Scientist: The target is a conserved membrane family protein from Mycobacteroides abscessus, or possibly one domain of it.

Target sequence: MSPKGAPKLPSFAPKHVVYMVFGESAGTGTLTYLDVDSRPHRVDFTTLPWTHEEVTTRTSMLANLMAQSTGDELGCRIIVNGEVRDEQVQSREQGSVACKVKSA

Starting minibinder: DDEPFDVRVFVTYDDDDNRVELVEEKPVLKRLIRREARRIARRVARRARRRGRRNFTVNALFDGPSGPLVLFMYEYDLDDNGVYKVTFGVAER

In silico complex, binder last:
């Protein structure tokens, strides 16, 4: 039921938050990411890159991504509406990497 | 309900290019995970403060044997008055 009052021009266009874990020599491992409801999800990987998209109409979400692997040069990346907002690479073997955008 | 969770605690050093350090890995009983997360985070944070870290996040990830996952986050930010502000978050699946 919409009254005929002045419409508000919302900025509710969907926000696309893309998580990536990458590294040609990282080997196998596990990653954890937060979905749009701030729930953690675990993914075990044997091949990279890994990509996952969350879509939200909220004004913000906490984007958090953590990974560890058997190899080296493991990387993570968070992309919000096509813009890289965080990117990290761990050069040590058996290393861990984390990416975070507080207000994606 | 007494099956242990595997805990992995990571520190992300926001003041050092978000470098990540795994600082603890051990089993913890399910009923104790909130208490252990707080205890570990306080200990890790005291060590980070003594080492002069100004901005860092302690993430305690608890991974249950049947799939449940709980993440505790403690974000520490040193303000201009030398007081740490702590932001706490919990995420569960």
């Amino acid at each position: 039921m919409s009254p005929k009052g002045a419409p508000k021009l919302p900025s509710f266009a969907p926000k696309h938050v893309v998580y990536m874990v990458f590294g040609e020599s990282a080997g196998t491992g596990t990653l954890t990411y937060l979905d749009v409801d701030s729930r953690p999800h675990r993914v075990d990987f044997t091949t990279l890159p890994w990509t996952h998209e969350e879509v939200t109409t909220r004004t913000s979400m906490l984007a958090n991504l953590m990974a560890q692997s058997t190899g080296d040069e493991l990387g993570c990346r968070i992309i919000v509406n096509g813009e890289v907002r965080d990117e990290q690479v761990q050069s040590r073997e058996q290393g861990s990497v984390a990416c975070k955008v507080k207000s994606a | 309900d007494d099956e242990p969770f595997d805990v992995r605690v990571f520190v992300t050093y926001d003041d050092d290019d978000n470098r990540v350090e795994l600082v603890e890995e051990k089993p913890v009983l399910k009923r104790l995970i909130r208490r252990e997360a707080r205890r570990i985070a306080r200990r890790v944070a005291r060590r980070a403060r003594r080492r002069g870290r100004r901005n860092f996040t302690v993430n305690a990830l608890f991974d249950g044997p049947s799939g449940p996952l709980v993440l505790f986050m403690y974000e520490y930010d040193l303000d201009d008055n030398g007081v740490y502000k702590v932001t706490f978050g919990v995420a569960e699946r």

How does this design sit?

Colleague: It lays its strands against the target's. Binder Phe10 and Val20 rest on target Ser96, while binder Leu71 and Met73 cover target Leu34. Binder Leu69 lies along the target's Pro40, His41 and Arg42. Salt bridges join binder Asp63 to target Arg42, and binder Glu75 to target Lys100 and Lys102. All structures and outcomes here are a model's predictions, not laboratory measurements.

Scientist: What happens with serine in place of the binder's Phe10 and tyrosine in place of Leu71?

Colleague: The variant ranks lower than the start. Phe10 touches the target's Ser96, and Leu71 its Leu34 and Met66, but the variant has no reliable placement. Removing a ring or crowding a greasy patch with tyrosine could each be responsible.

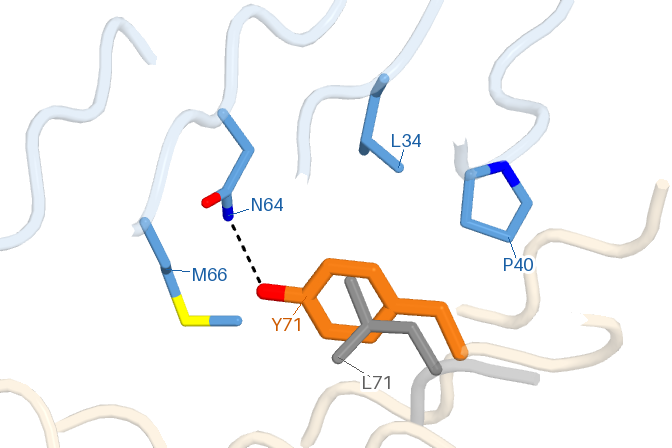
Tyrosine in place of Leu71 near target Leu34 and Met66, with the old side chain gray, the new one orange and target residues blue. In every panel, a dashed line is a polar contact in that particular model; the text follows the consensus of the predictions, so the two can differ.

Scientist: And isoleucine in place of Phe10, with histidine in place of Thr57?

Colleague: Predicted affinity is lower, and the binding geometry becomes uncertain. Isoleucine lacks the flat ring that meets target Ser96, and histidine may not reproduce threonine's hydrogen bond to target Lys100. Their effects can't be separated.

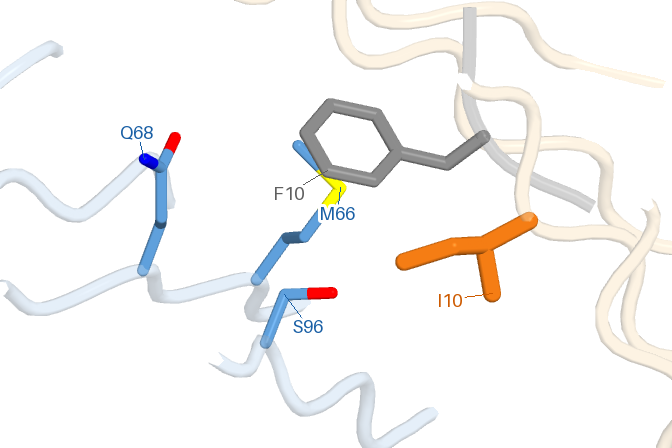
Isoleucine in place of Phe10, with target Met66, Gln68 and Ser96.

Scientist: What about histidine in place of Leu69 and glutamate in place of Arg93?

Colleague: This ranks lower, with no dependable pose. Both original residues lie against the target's Pro40 and His41, and Arg93 hydrogen-bonds to that proline's backbone. The variant adds polarity and reverses a charge along one stretch, and either might hurt.

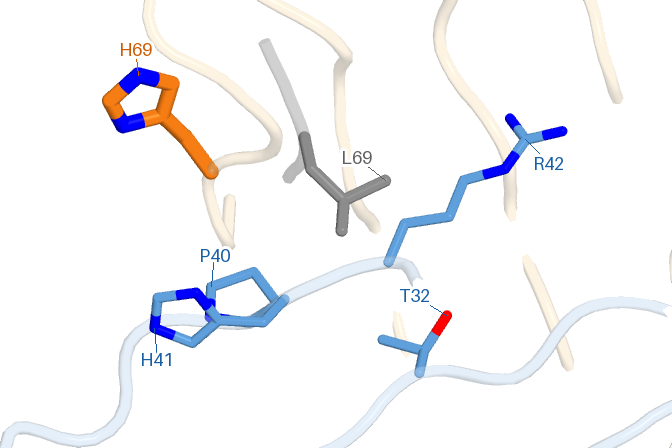
Histidine in place of Leu69, with target Pro40, His41 and Arg42.

Scientist: Suppose it's glutamine in place of Leu69 and lysine in place of Arg93?

Colleague: Again predicted affinity is lower, and the model can't settle on an arrangement. Lysine preserves the charge, so suspicion falls on losing leucine's nonpolar cover over target Pro40, although neither substitution appears alone.

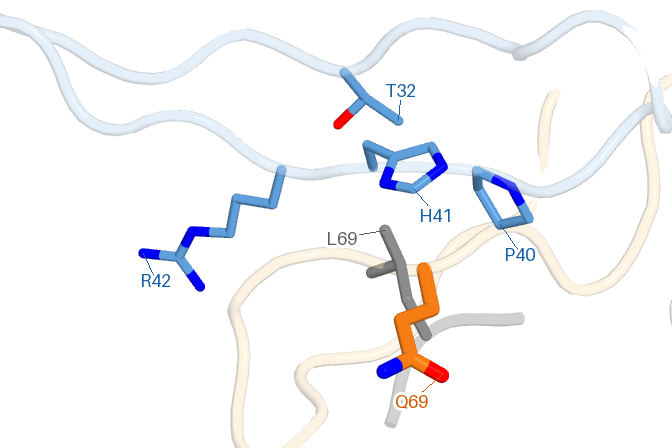
Glutamine in place of Leu69, laid onto the earlier design's pose beside target Pro40, His41 and Arg42.

Scientist: How does arginine in place of Glu92 fare?

Colleague: It ranks higher and becomes the current lead. Either side chain only grazes the target's Ser38, Arg39 and Pro40, and binder Glu75 loses its salt bridge to target Lys100, so the contacts don't explain the gain.

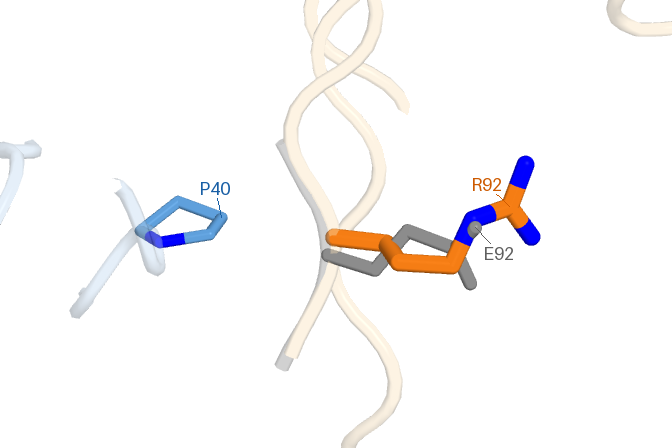
Arginine in place of Glu92, with target Pro40.

Scientist: Building on that, asparagine in place of Asp63 and alanine in place of Val90?

Colleague: The pair ranks lower than the current lead and has no trustworthy pose. Neutral asparagine cannot keep the salt bridge to target Arg42, a plausible cause. Val90 has no lasting target contact, but could matter to the binder's fold.

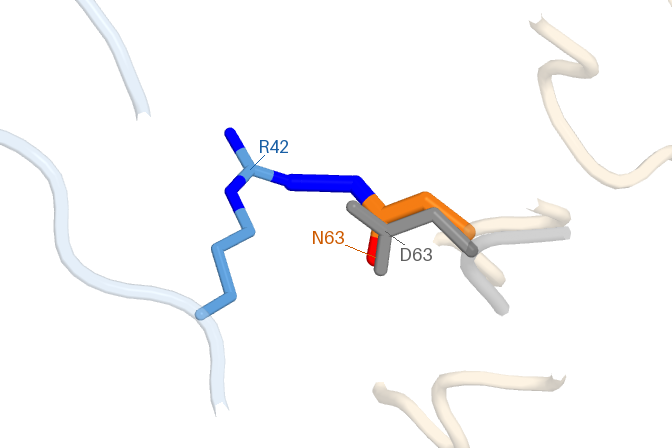
Asparagine in place of Asp63, with target Arg42.

Scientist: What of tyrosine in place of Arg8 and aspartate in place of Arg92?

Colleague: Predicted affinity drops, and the placement is unresolved. In the current lead, Arg8 hydrogen-bonds to target Gln68, while Arg92 skims the target near Arg39. Losing that bond or restoring an acid at position 92 might each contribute.

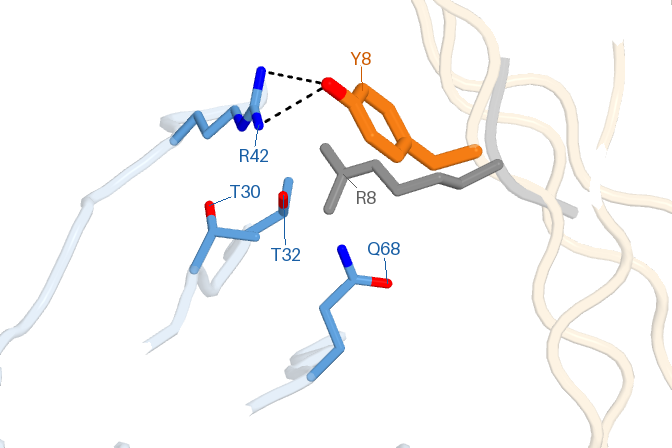
Tyrosine in place of Arg8, with target Arg42 and Gln68.

Scientist: And lysine in place of Arg19, with asparagine in place of Arg93?

Colleague: That ranks far higher and is the new current lead. Position 19 loses its faint touch on target Gln88, and Asn93 keeps target Pro40 but leaves His41. Binder Leu22 now meets target Gln68 and binder Ala91 meets target Leu34, while hydrogen bonds from binder Asp17 and Asn18 disappear. The binder may be settling differently, but neither substitution can take sole credit.

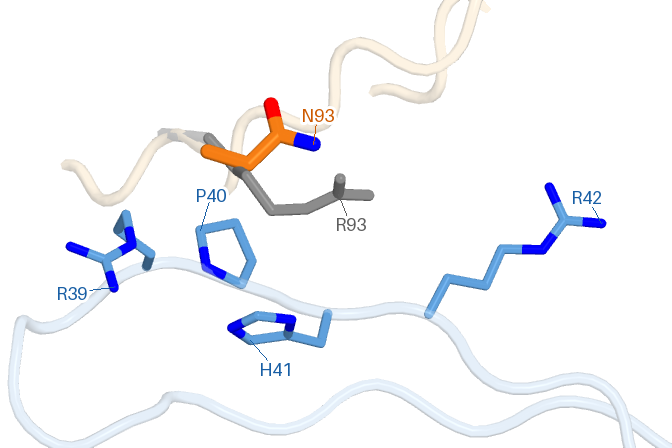
Asparagine in place of Arg93, with target Arg39, Pro40 and His41.

Scientist: What does tyrosine in place of Gly89 do?

Colleague: Predicted affinity is about unchanged, so the current lead stays. Where glycine makes no steady contact, tyrosine hydrogen-bonds to the target's Ser38 and leans on its Leu62. Binder Ala91 loses target Leu34, however, so the gains and losses may cancel.

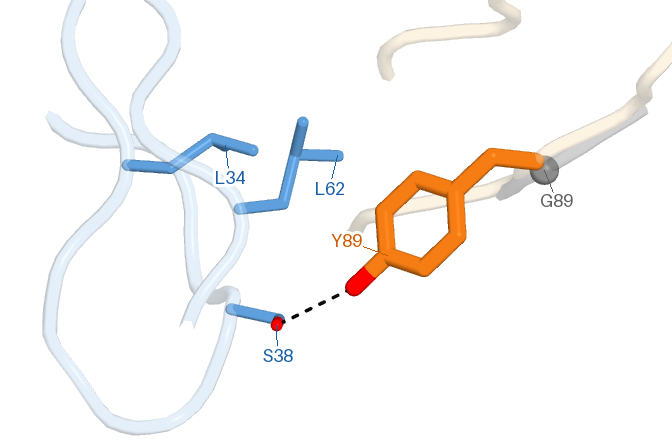
Tyrosine in place of Gly89, with target Leu34, Ser38 and Leu62.

Scientist: Next, glycine in place of Asn18 and methionine in place of Leu78?

Colleague: This variant ranks higher, and both substitutions carry forward. Glycine only brushes target Gln88, where asparagine rests against it, and position 78 has no stable target contact either way. The contacts offer no explanation, though the binder's own shape might benefit.

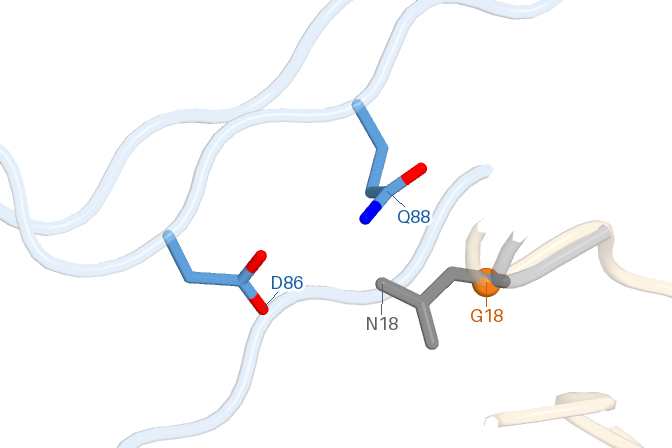
Glycine in place of Asn18, with target Asp86 and Gln88.

Scientist: How about leucine in place of Ala91?

Colleague: Predicted affinity is far lower. Leucine keeps alanine's contact with the target's Leu34 and also reaches its Ser38. Touching more doesn't mean fitting better, and the extra bulk probably crowds a tight spot.

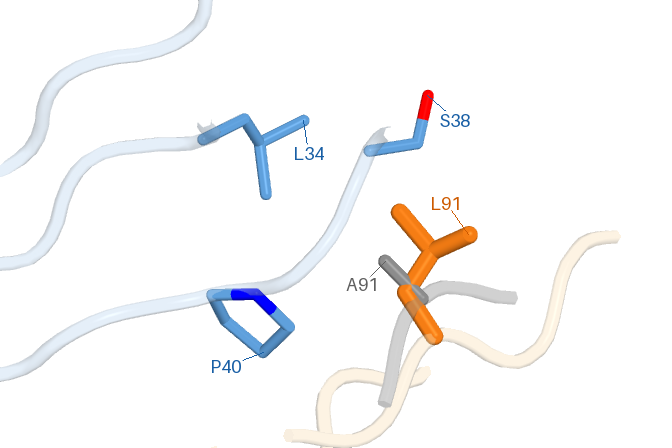
Leucine in place of Ala91, with target Leu34, Ser38 and Pro40.

Scientist: And phenylalanine in place of Leu69?

Colleague: It ranks far lower. The ring retains the target's Pro40, His41 and Arg42 and adds its Thr32. But binder Asn93 leaves target Pro40, and binder Glu75 loses its salt bridge to target Lys100, which the current lead has regained. The larger side chain may shift the whole sheet.

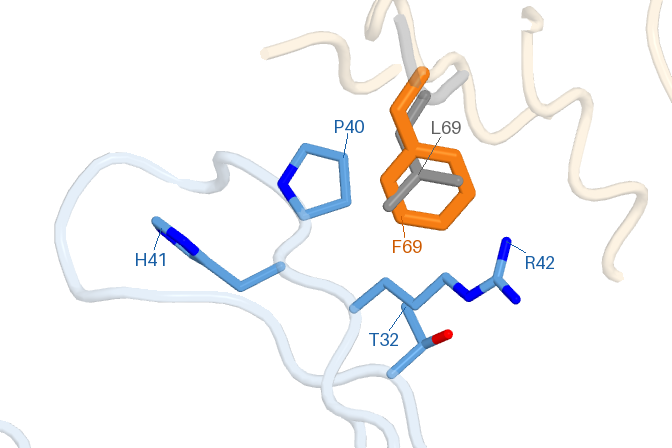
Phenylalanine in place of Leu69, with target Thr32, Pro40, His41 and Arg42.

Scientist: What about methionine in place of Phe10?

Colleague: The result is a large fall in predicted affinity. Phenylalanine now spans the target's Met66 and Ser96, whereas methionine holds only Met66. Binder Arg8 also displaces binder Leu22 in lying against target Gln68. A broad, rigid ring seems to fill this site better than a flexible chain.

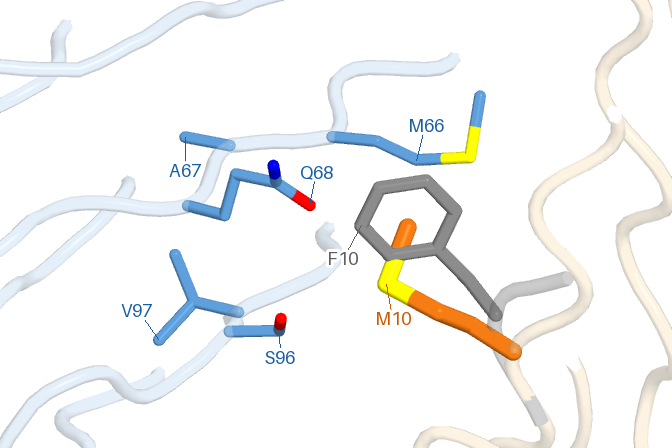
Methionine in place of Phe10, with target Met66, Gln68 and Ser96.

Scientist: Then tyrosine in place of Asn59?

Colleague: That ranks far below the current lead. Both residues hydrogen-bond to the target's Asn64 and touch its Met66, so the local contacts don't explain it. Binder Leu22 does lose target Gln68, hinting that the ring pushes the sheets apart.

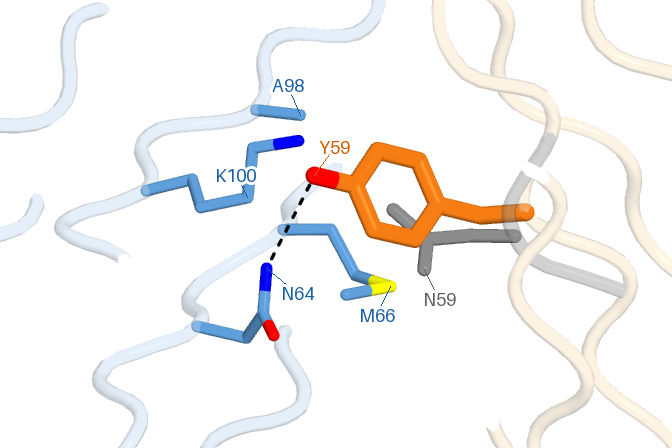
Tyrosine in place of Asn59, with target Asn64 and Met66.

Scientist: How do proline in place of Asp17 and aspartate in place of Glu75 fare?

Colleague: Together they give far lower predicted affinity. The current lead's Asp17 again makes a backbone hydrogen bond to target Gln88, which proline loses. The shorter Asp75 pairs with target Lys100 but no longer reaches Lys102. Binder Val20 and Asp63 also lose close contact with target Ala98 and Arg42, respectively. Either substitution could be costly.

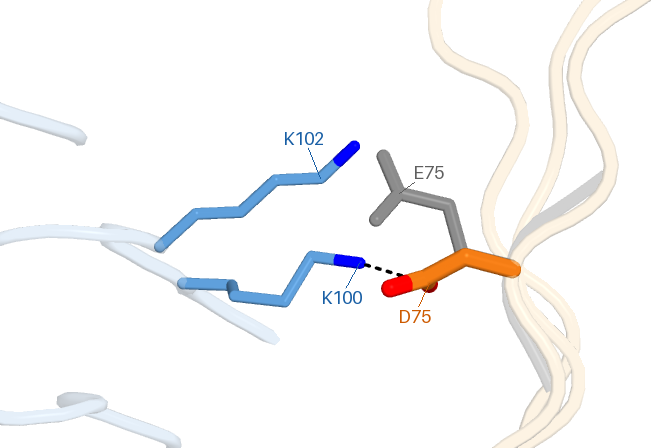
Aspartate in place of Glu75, with target Lys100 and Lys102.

Scientist: And valine in place of Ala91?

Colleague: Valine ranks far lower. It trades the target's Leu34 for its Ser38 and Pro40, and binder Glu75 no longer lies snugly against target Lys102. Taken with the leucine variant, this suggests little room for anything beyond a methyl group.

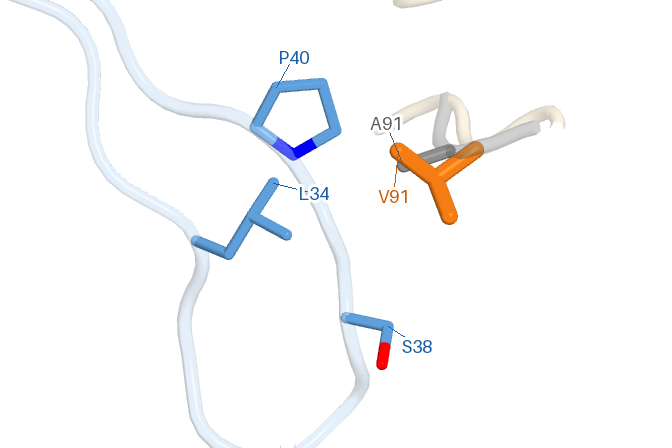
Valine in place of Ala91, with target Leu34, Ser38 and Pro40.

Scientist: What follows from leucine in place of Asp17 and isoleucine in place of Leu22?

Colleague: Predicted affinity is much lower, with no convincing docked arrangement. Asp17 bonds to target Gln88 through its backbone, and Leu22 sits against target Gln68 and Ser96. A greasy residue might reshape the loop, or isoleucine's earlier branch might fit poorly.

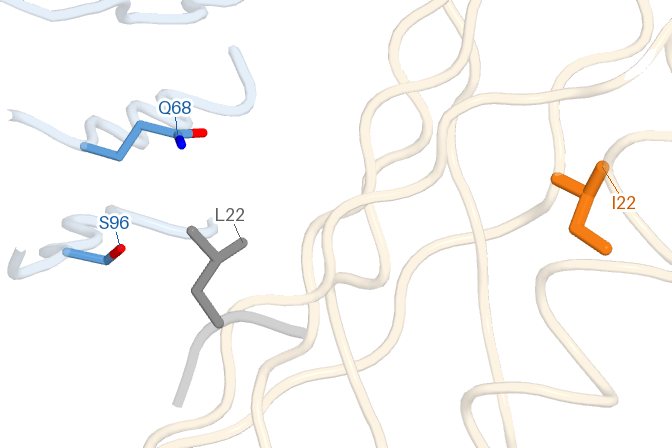
Isoleucine in place of Leu22, laid onto the earlier design's pose beside target Gln68 and Ser96.

Scientist: What about isoleucine in place of Asn59 and phenylalanine in place of Asn93?

Colleague: The variant ranks far lower, and its position on the target is unclear. Isoleucine's side chain cannot hydrogen-bond to target Asn64, and phenylalanine brings bulk where asparagine meets target Pro40. The blame can't be divided.

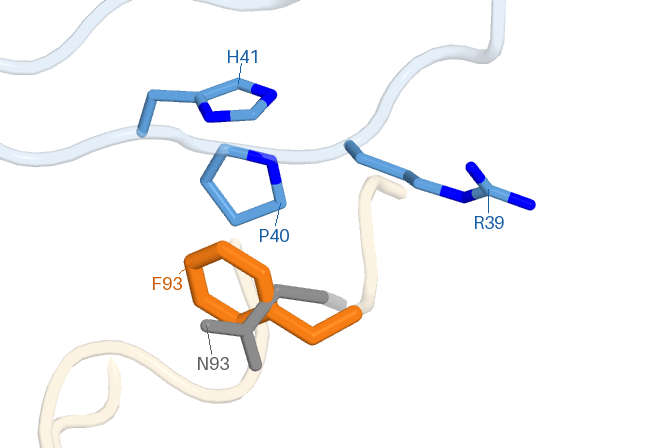
Phenylalanine in place of Asn93, with target Arg39, Pro40 and His41.

Scientist: And glutamate in place of Asp63, with arginine in place of Leu69?

Colleague: Predicted affinity falls steeply, and no reliable pose emerges. Both original residues touch target Arg42. Glutamate keeps the charge but lengthens the salt-bridging arm, while arginine puts a like charge beside Arg42, so either could disrupt the site.

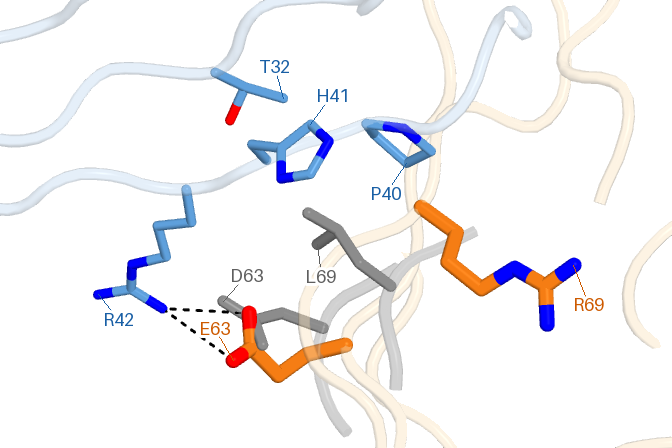
Arginine in place of Leu69 and glutamate in place of Asp63, with target Pro40, His41 and Arg42.

Scientist: Which design comes out best overall?

Colleague: The current lead, carrying Gly18, Lys19, Met78, Arg92 and Asn93. It ranks far higher than the start, and its interface is predicted with confidence.

Final sequence: DDEPFDVRVFVTYDDDDGKVELVEEKPVLKRLIRREARRIARRVARRARRRGRRNFTVNALFDGPSGPLVLFMYEYDMDDNGVYKVTFGVARN

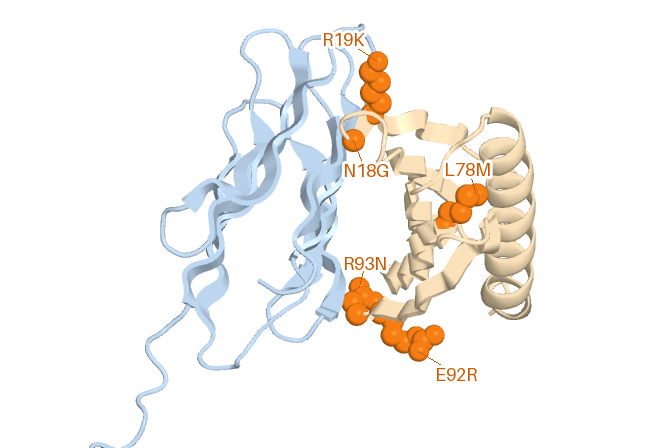
The whole final complex, with the target pale blue, the binder pale orange and side chains that differ from the start as orange spheres.

Scientist: So what does this target want from a binder?

Colleague: The predictions favor a closely fitted sheet with nonpolar side chains of the right size. The clearest preferences are binder Phe10 over target Met66 and Ser96, binder Leu69 along target Pro40 to Arg42, a small Ala91 against target Leu34, and a compact Asn59 beside target Asn64. Binder Val20, Leu22, Leu61, Leu71 and Met73 complete the nonpolar surface.

Around it, the predictions favor keeping binder Asp63 paired with target Arg42 and binder Glu75 with target Lys100 and Lys102, plus hydrogen bonds from binder Arg8, Asp17 and Thr57. That evidence is weaker, since those positions change only in pairs. At the binder's end, arginine is preferred to glutamate at 92, and asparagine at 93 does well alongside Lys19.

They disfavor extra bulk at binder positions 59, 69 and 91, and losing the ring at 10. Polar residues at 69 also look unpromising, though they never appear alone. Here, added contacts are no guarantee of higher predicted affinity.